We start with a nanobody that sits against a largely helical face of a VapC family toxin, from a type II toxin-antitoxin system in Mobiluncus. The structures and changes in binding that follow are all predictions, not measurements.

Here is the target: MIVDTSVLIAIMAREPGYREYLEKILRSDDTKISAGTAVEFELVARKYGNPPQVLHALGIEITPVDQTHLHWARYAIKNFARGSGSPAELNFGDCFSYAASRALNEPLLFKGTDFSATDVIAA

And here is the starting nanobody, numbered sequentially along its chain: QVQLQESGGGLVQPGGSLRLSCAASGFTSNVLILSWVRQAPGEGREWVSAITIKFGFIYYADSVKGRFTIARDNVKNTLYLLMDSLKSDDTAVYYCARLIFDLSTGRYRYIWGQGTQVTVSS

In silico complex, binder last:
């Protein structure tokens, strides 16, 4: 299972419904985050505490941004990013979470409808 | 090397109670999550309950909420599952599992016990 920044922010900020995200992570024995998503998370979430410690506390593994990941990030830019004509309107950070989900063929855990207009399988 | 040993399983009548214990032996590295997982014949694994050490969040599956209680004793390094109001659907092998950070590999992994049988039958 791949996690997006939106889920981790919701957990750290204790947004309404954060417990459901945490339960899904607990039930998974193989939770992963793209290295690109991890950089975004650590930048955005530093005001909430210590983001690397959150990844460690939940046993979330970092996956590399390699050539296969880049292939799928380019696919996202073409088909789902802002300016593509897609209602998904993925931003820069979203492309890393999308690409990890497709490159590893794993469901993506995300907040609300952030990736619902894409072809990822929701976790 | 860490080993997990479950105990306290057995045959019980519907409506009965059991207490499962999971003792850990050997050197323990960073333990992140403590879990009880069950598997009935011909079914997949079900996460019954878990404790996250850093967050203190306690998870229960909907099928056991209000009937089961997870507890830990840090001094004895033991995890418990108190099971009340047992039903035939609770019949399964119960495993304790720990999510650890393995310093030798730099990877997260689950360590599993061998399981204890719980049978709910009249």
């Amino acid at each position: 299972m791949i996690v997006d920044t939106s889920v981790l922010i919701a957990i750290m900020a204790r947004e309404p419904g954060y417990r459901e995200y945490l339960e899904k992570i607990l039930r998974s024995d193989d939770t992963k985050i793209s290295a690109g998503t991890a950089v975004e998370f650590e930048l955005v979430a530093r005001k909430y505490g210590n983001p690397p410690q959150v990844l460690h506390a939940l046993g979330i593994e970092i996956t590399p941004v390699d050539q296969t990941h880049l292939h799928w990030a380019r696919y996202a830019i073409k088909n789902f990013a802002r300016g593509s004509g897609s209602p998904a309107e993925l931003n820069f950070g979203d492309c890393f979470s999308y690409a990890a989900s497709r490159a590893l063929n794993e469901p993506l855990l995300f907040k609300g409808t952030d990736f619902s207009a894409t072809d990822v399988i929701a976790a | 090397q860490v080993q997990l040993q479950e105990s306290g399983g057995g045959l019980v009548q519907p409506g009965g109670s059991l207490r499962l214990s999971c003792a850990a032996s050997g050197f323990t590295s960073n333990v992140l999550i403590l879990s009880w997982v069950r598997q009935a014949p011909g079914e997949g694994r079900e996460w019954v309950s878990a404790i996250t050490i850093k967050f203190g969040f306690i998870y229960y599956a909907d099928s056991v909420k209000g009937r089961f209680t997870i507890a830990r004793d840090n001094v004895k390094n033991t995890l418990y599952l108190l099971m009340d109001s047992l039903k035939s659907d609770d019949t399964a092998v119960y495993y304790c599992a720990r999510l650890i950070f393995d310093l030798s590999t730099g990877r997260y992994r689950y360590i599993w016990g061998q399981g204890t049988q719980v049978t709910v039958s009249s």

CDR1 touches the target's Leu26 and His56. CDR2 spreads over the helices bearing those residues, while framework Trp47 rests on target Arg27. CDR3 reaches the target's His56 and the stretches around its Asp29 and Gly59, with binder Arg107 forming a salt bridge to target Glu61. Each candidate is made from, and compared with, the best design so far.

## Candidate 1: Leu99Tyr

Leu99, in CDR3, only grazes the target's Leu58 and Gly59. With tyrosine there, computed binding goes down. Tyr99 hydrogen-bonds to the Gly59 backbone, but binder Tyr108 loses its backbone hydrogen bond to target Glu61, a trade that apparently brings no benefit.

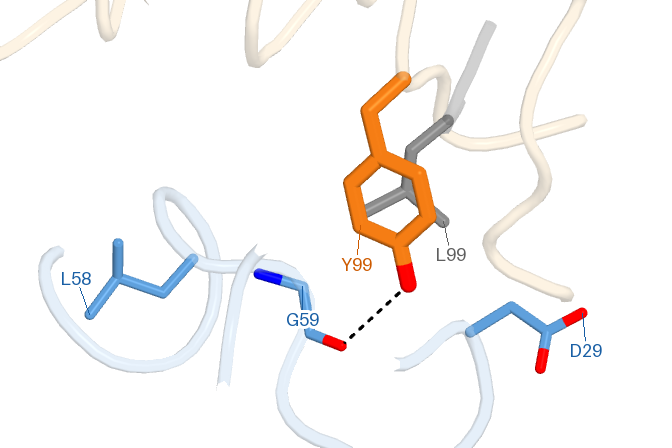
Leu99Tyr, old side chain gray and new orange, with target Asp29, Leu58 and Gly59 in blue. Only one of the repeated predictions is pictured each time, with dashes for its possible hydrogen bonds; the text counts only contacts that most of the models share.

## Candidate 2: Tyr108Ser

Tyr108, also in CDR3, lies across the target's His56, Gly59, Ile60 and Glu61, and hydrogen-bonds to His56. Serine underperforms in silico. It scarcely reaches target Asp29 and Gly59, and binder Phe101 leaves His56. The ring's broad contact is probably missed.

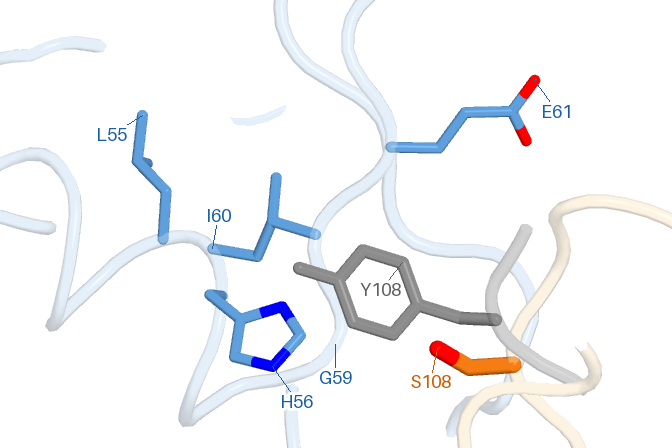
Tyr108Ser with target His56, Gly59, Ile60 and Glu61.

## Candidate 3: Ile33Leu

In CDR1, Ile33 rests against target Leu26. We swap it for its isomer, and computed binding drops sharply. No reliable pose emerges, so contacts cannot tell us why; perhaps the fit requires isoleucine's branching near the backbone.

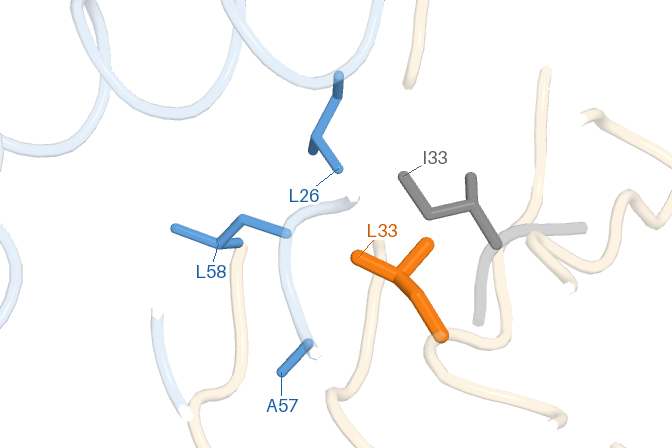
Ile33Leu with target Leu26, Ala57 and Leu58.

## Candidate 4: Tyr108Lys

Now lysine replaces the CDR3 tyrosine spanning target His56 to Glu61. This candidate underperforms in silico. Lys108 touches target Asp29 and bonds to the Gly59 backbone, but it misses His56, as does binder Phe101, and the Arg107 salt bridge disappears. Reaching an acidic neighbor seems poor compensation.

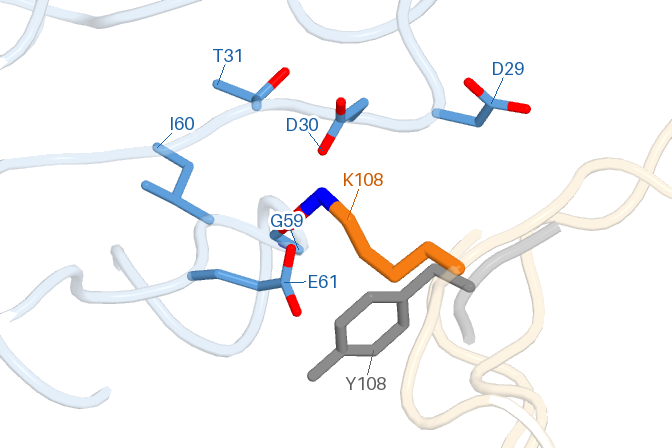
Lys108 and the overlaid old Tyr108 (Tyr108Lys), with target Asp29, Gly59 and Glu61.

## Candidate 5: Phe55Leu

Over in CDR2, Phe55 leans on the target's helical Val54 and Leu58. With leucine, computed binding goes up. Leu55 keeps both contacts and adds target Ala57, suggesting that a smaller, branched side chain nestles better into this hydrophobic patch. We carry Phe55Leu forward.

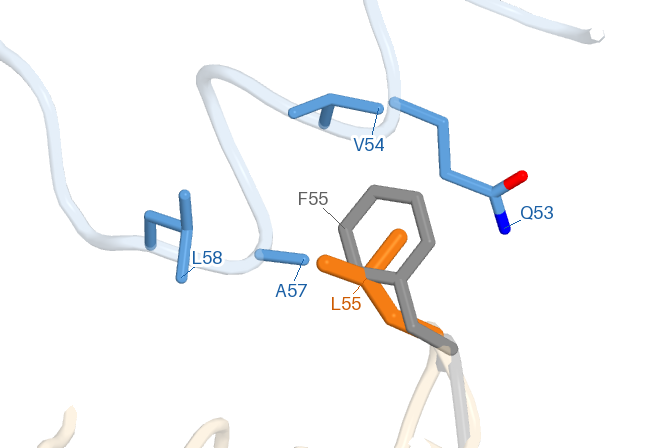
Phe55Leu, old binder overlaid on the new pose, with target Val54, Ala57 and Leu58.

## Candidate 6: Tyr59Asn

CDR2's Tyr59 now covers the target's Arg19, Leu22, Glu23 and Leu26, hydrogen-bonding to Glu23. Asparagine underperforms badly in silico. It manages only Leu22 and a bond to the Arg19 backbone, while binder Tyr108 loosens its hold on target His56 and Glu61. A small amide probably cannot cover this helix as a ring does.

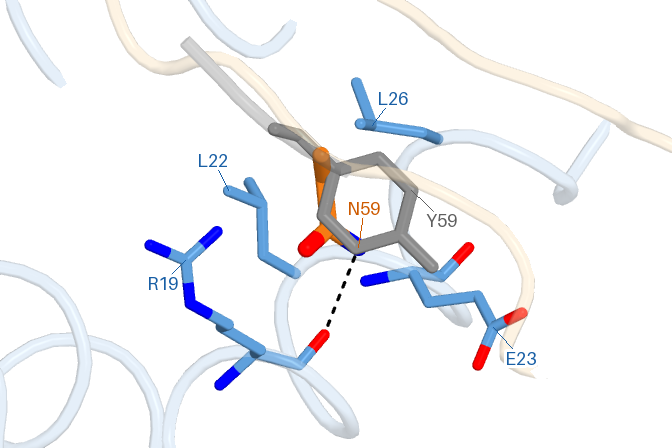
Tyr59Asn with target Arg19, Leu22, Glu23 and Leu26.

## Candidate 7: Tyr108Asn

Here asparagine replaces Tyr108, which touches target His56, Gly59 and Glu61. Computed binding falls. Asn108 offers just a hydrogen bond to the Gly59 backbone. Some packing appears elsewhere, but binder Arg107 nears target Lys32, so repulsion may compound the loss of the ring.

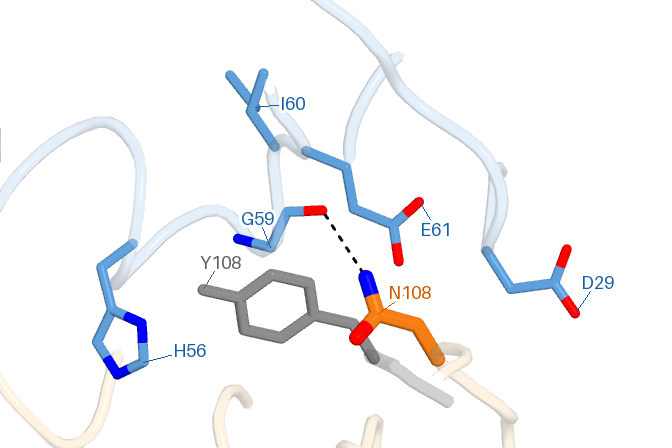
Tyr108Asn with target His56, Gly59 and Glu61.

## Candidate 8: Tyr108Trp

What about a larger ring where Tyr108 meets target His56, Gly59 and Glu61? Tryptophan underperforms by a wide margin in silico. The nanobody cannot be placed with confidence, so the cause is uncertain, but being aromatic is apparently not enough.

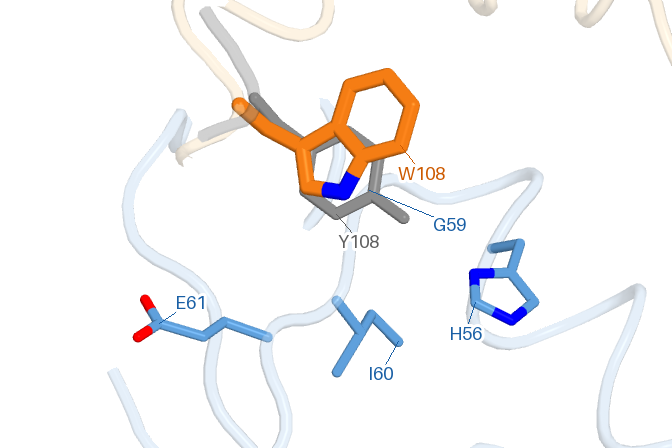
Tyr108Trp with target His56, Gly59, Ile60 and Glu61.

## Candidate 9: Tyr110Glu

Further along CDR3, Tyr110 hydrogen-bonds to the backbone of target Leu26. Glutamate sends computed binding steeply down. That bond is gone, Glu110 merely brushes target Asp29, and binder Ala50 comes off Leu26. A carboxylate cannot donate a hydrogen bond as tyrosine does, and Asp29 may repel it.

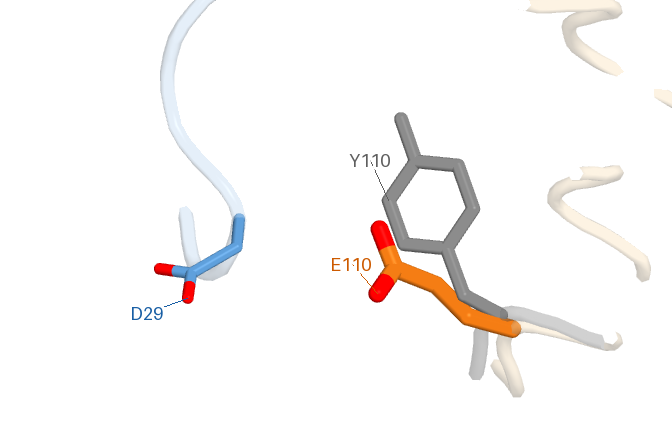
Tyr110Glu, old binder overlaid on the new pose, with target Asp29.

## Candidate 10: Tyr59Lys

Back in CDR2, lysine replaces the tyrosine lying along the target helix from Arg19 to Leu26. In silico, it underperforms severely, leaving no trustworthy pose. Although lysine could in principle pair with target Glu23, it lacks the flat surface this helix seems to favor.

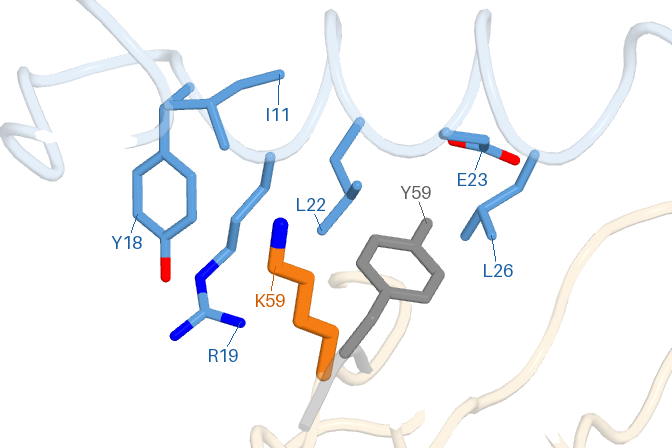
Tyr59Lys, laid onto the earlier pose, with target Arg19, Leu22, Glu23 and Leu26.

## Candidate 11: Leu99Tyr

This edit returns with Phe55Leu in place, and Leu99 still skimming target Leu58 and Gly59. Computed binding is essentially unchanged. Tyr99 meets target Asp29 and bonds to the Gly59 backbone, and binder Phe57 picks up target Met12, but Tyr108 lets go of target Glu61. The extra packing may even out the trade this time. We keep leucine.

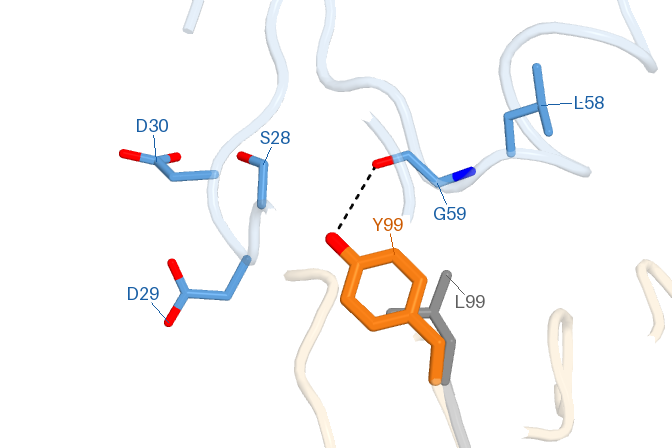
Leu99Tyr with target Asp29, Leu58 and Gly59.

## Candidate 12: Ile58Glu

The binder's Ile58, in CDR2, makes only glancing contact with target Arg19. With glutamate, computed binding holds about level. Glu58 finds no lasting partner, even in that arginine, so the position probably contributes little. Isoleucine stays.

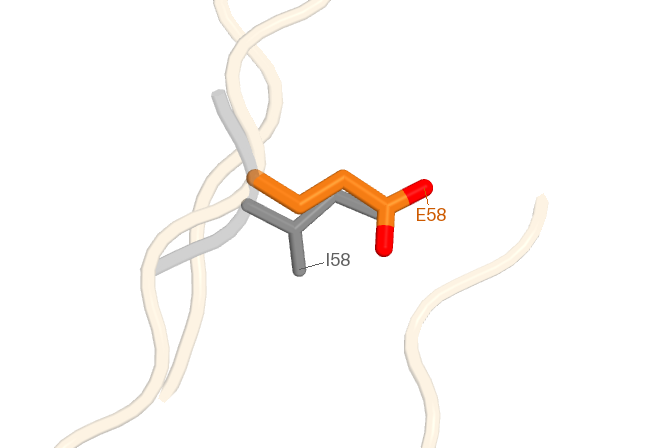
Ile58Glu, with no target residue near enough to draw.

## Candidate 13: Tyr108Leu

Next, leucine takes Tyr108's place against target His56, Gly59 and Glu61. Computed binding goes far down. We have no dependable pose to inspect, though hydrophobicity alone seems no substitute for tyrosine's ring and hydroxyl.

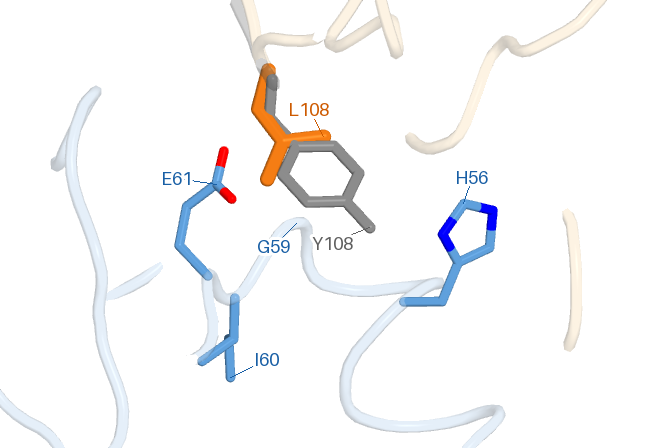
Tyr108Leu, laid onto the earlier pose, with target His56, Gly59 and Glu61.

## Candidate 14: Phe57Met

CDR2's Phe57 began against target Arg19, Leu22 and Leu26, but in the best design so far it touches Ile11 and Arg14. Methionine outperforms it in silico. Met57 keeps both partners and adds target Tyr18, although binder Tyr108 loses its backbone bond to target Glu61. A flexible chain may follow this surface better than a rigid ring. We carry Phe57Met forward alongside Phe55Leu.

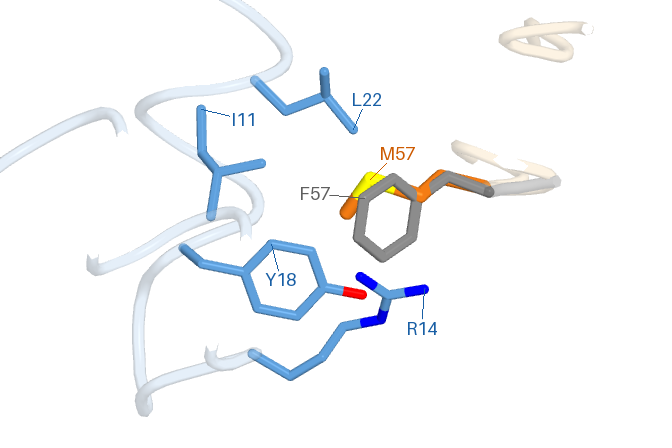
Phe57Met with target Ile11, Arg14, Tyr18 and Leu22.

## Candidate 15: Tyr108Asn

With Met57 present, Tyr108 touches target His56 and Gly59, still hydrogen-bonding to the histidine. Asparagine again underperforms in silico. It bonds only to the Gly59 backbone, and CDR2's contacts shuffle, with Met57 exchanging target Arg14 and Tyr18 for Leu22. Tyrosine thus appears useful even without its bond to target Glu61.

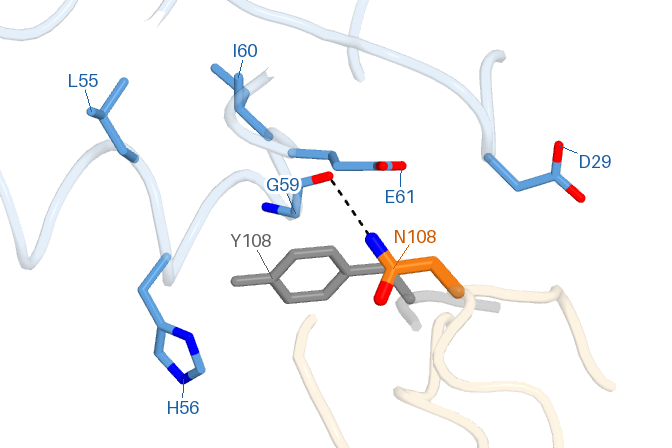
Tyr108Asn with target Asp29, His56, Gly59 and Glu61.

## Candidate 16: Lys54Thr

Lys54, in CDR2, now hardly reaches target Gln53 and Ala57. Threonine leaves computed binding about where it was. It just brushes Ala57, consistent with a peripheral position, and we retain lysine.

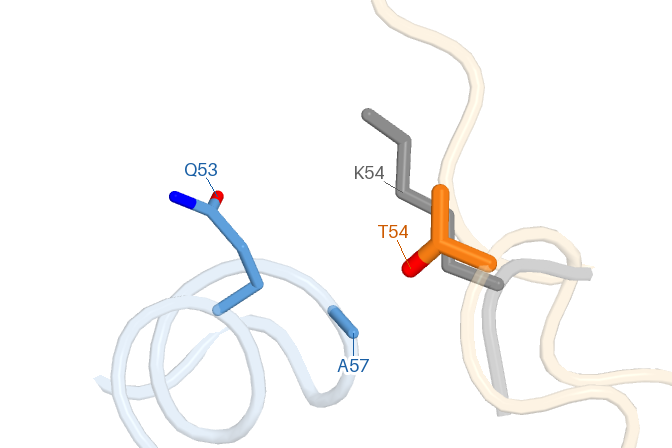
Lys54Thr with target Gln53 and Ala57.

## What this target wants

The best design overall carries Phe55Leu/Phe57Met and far outperforms the start in silico, with a confidently predicted interface.

Here is its sequence: QVQLQESGGGLVQPGGSLRLSCAASGFTSNVLILSWVRQAPGEGREWVSAITIKLGMIYYADSVKGRFTIARDNVKNTLYLLMDSLKSDDTAVYYCARLIFDLSTGRYRYIWGQGTQVTVSS

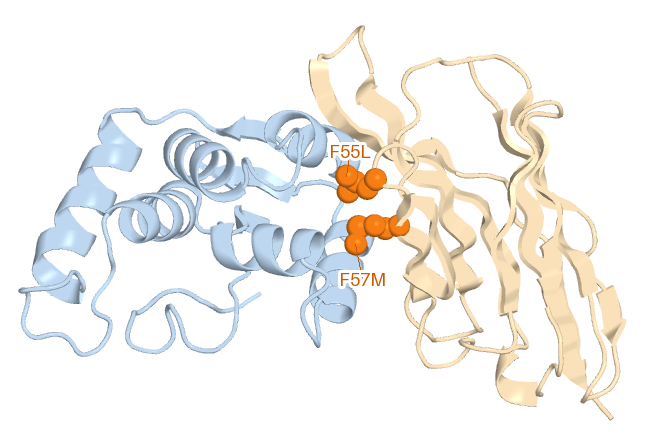
The whole complex, target pale blue and nanobody pale orange, with Phe55Leu/Phe57Met as orange spheres.

So what do the predictions favor? They favor tyrosine at binder position 59, along target Glu23 and Leu26; at 108, against target His56 and Gly59; and at 110, bonding to the target's Leu26 backbone. They also prefer binder Ile33 beside that same leucine. For the two CDR2 phenylalanines, they prefer nonaromatic hydrophobic replacements: Leu55 against target Val54, Ala57 and Leu58, and Met57 against target Ile11, Arg14 and Tyr18.

They offer nothing for the edits at the binder's peripheral positions 54 and 58, or for tyrosine at 99. And they warn against leucine at 33, an acid at 110, and giving up tyrosine at 59 or 108, even when the replacement makes a hydrogen bond of its own.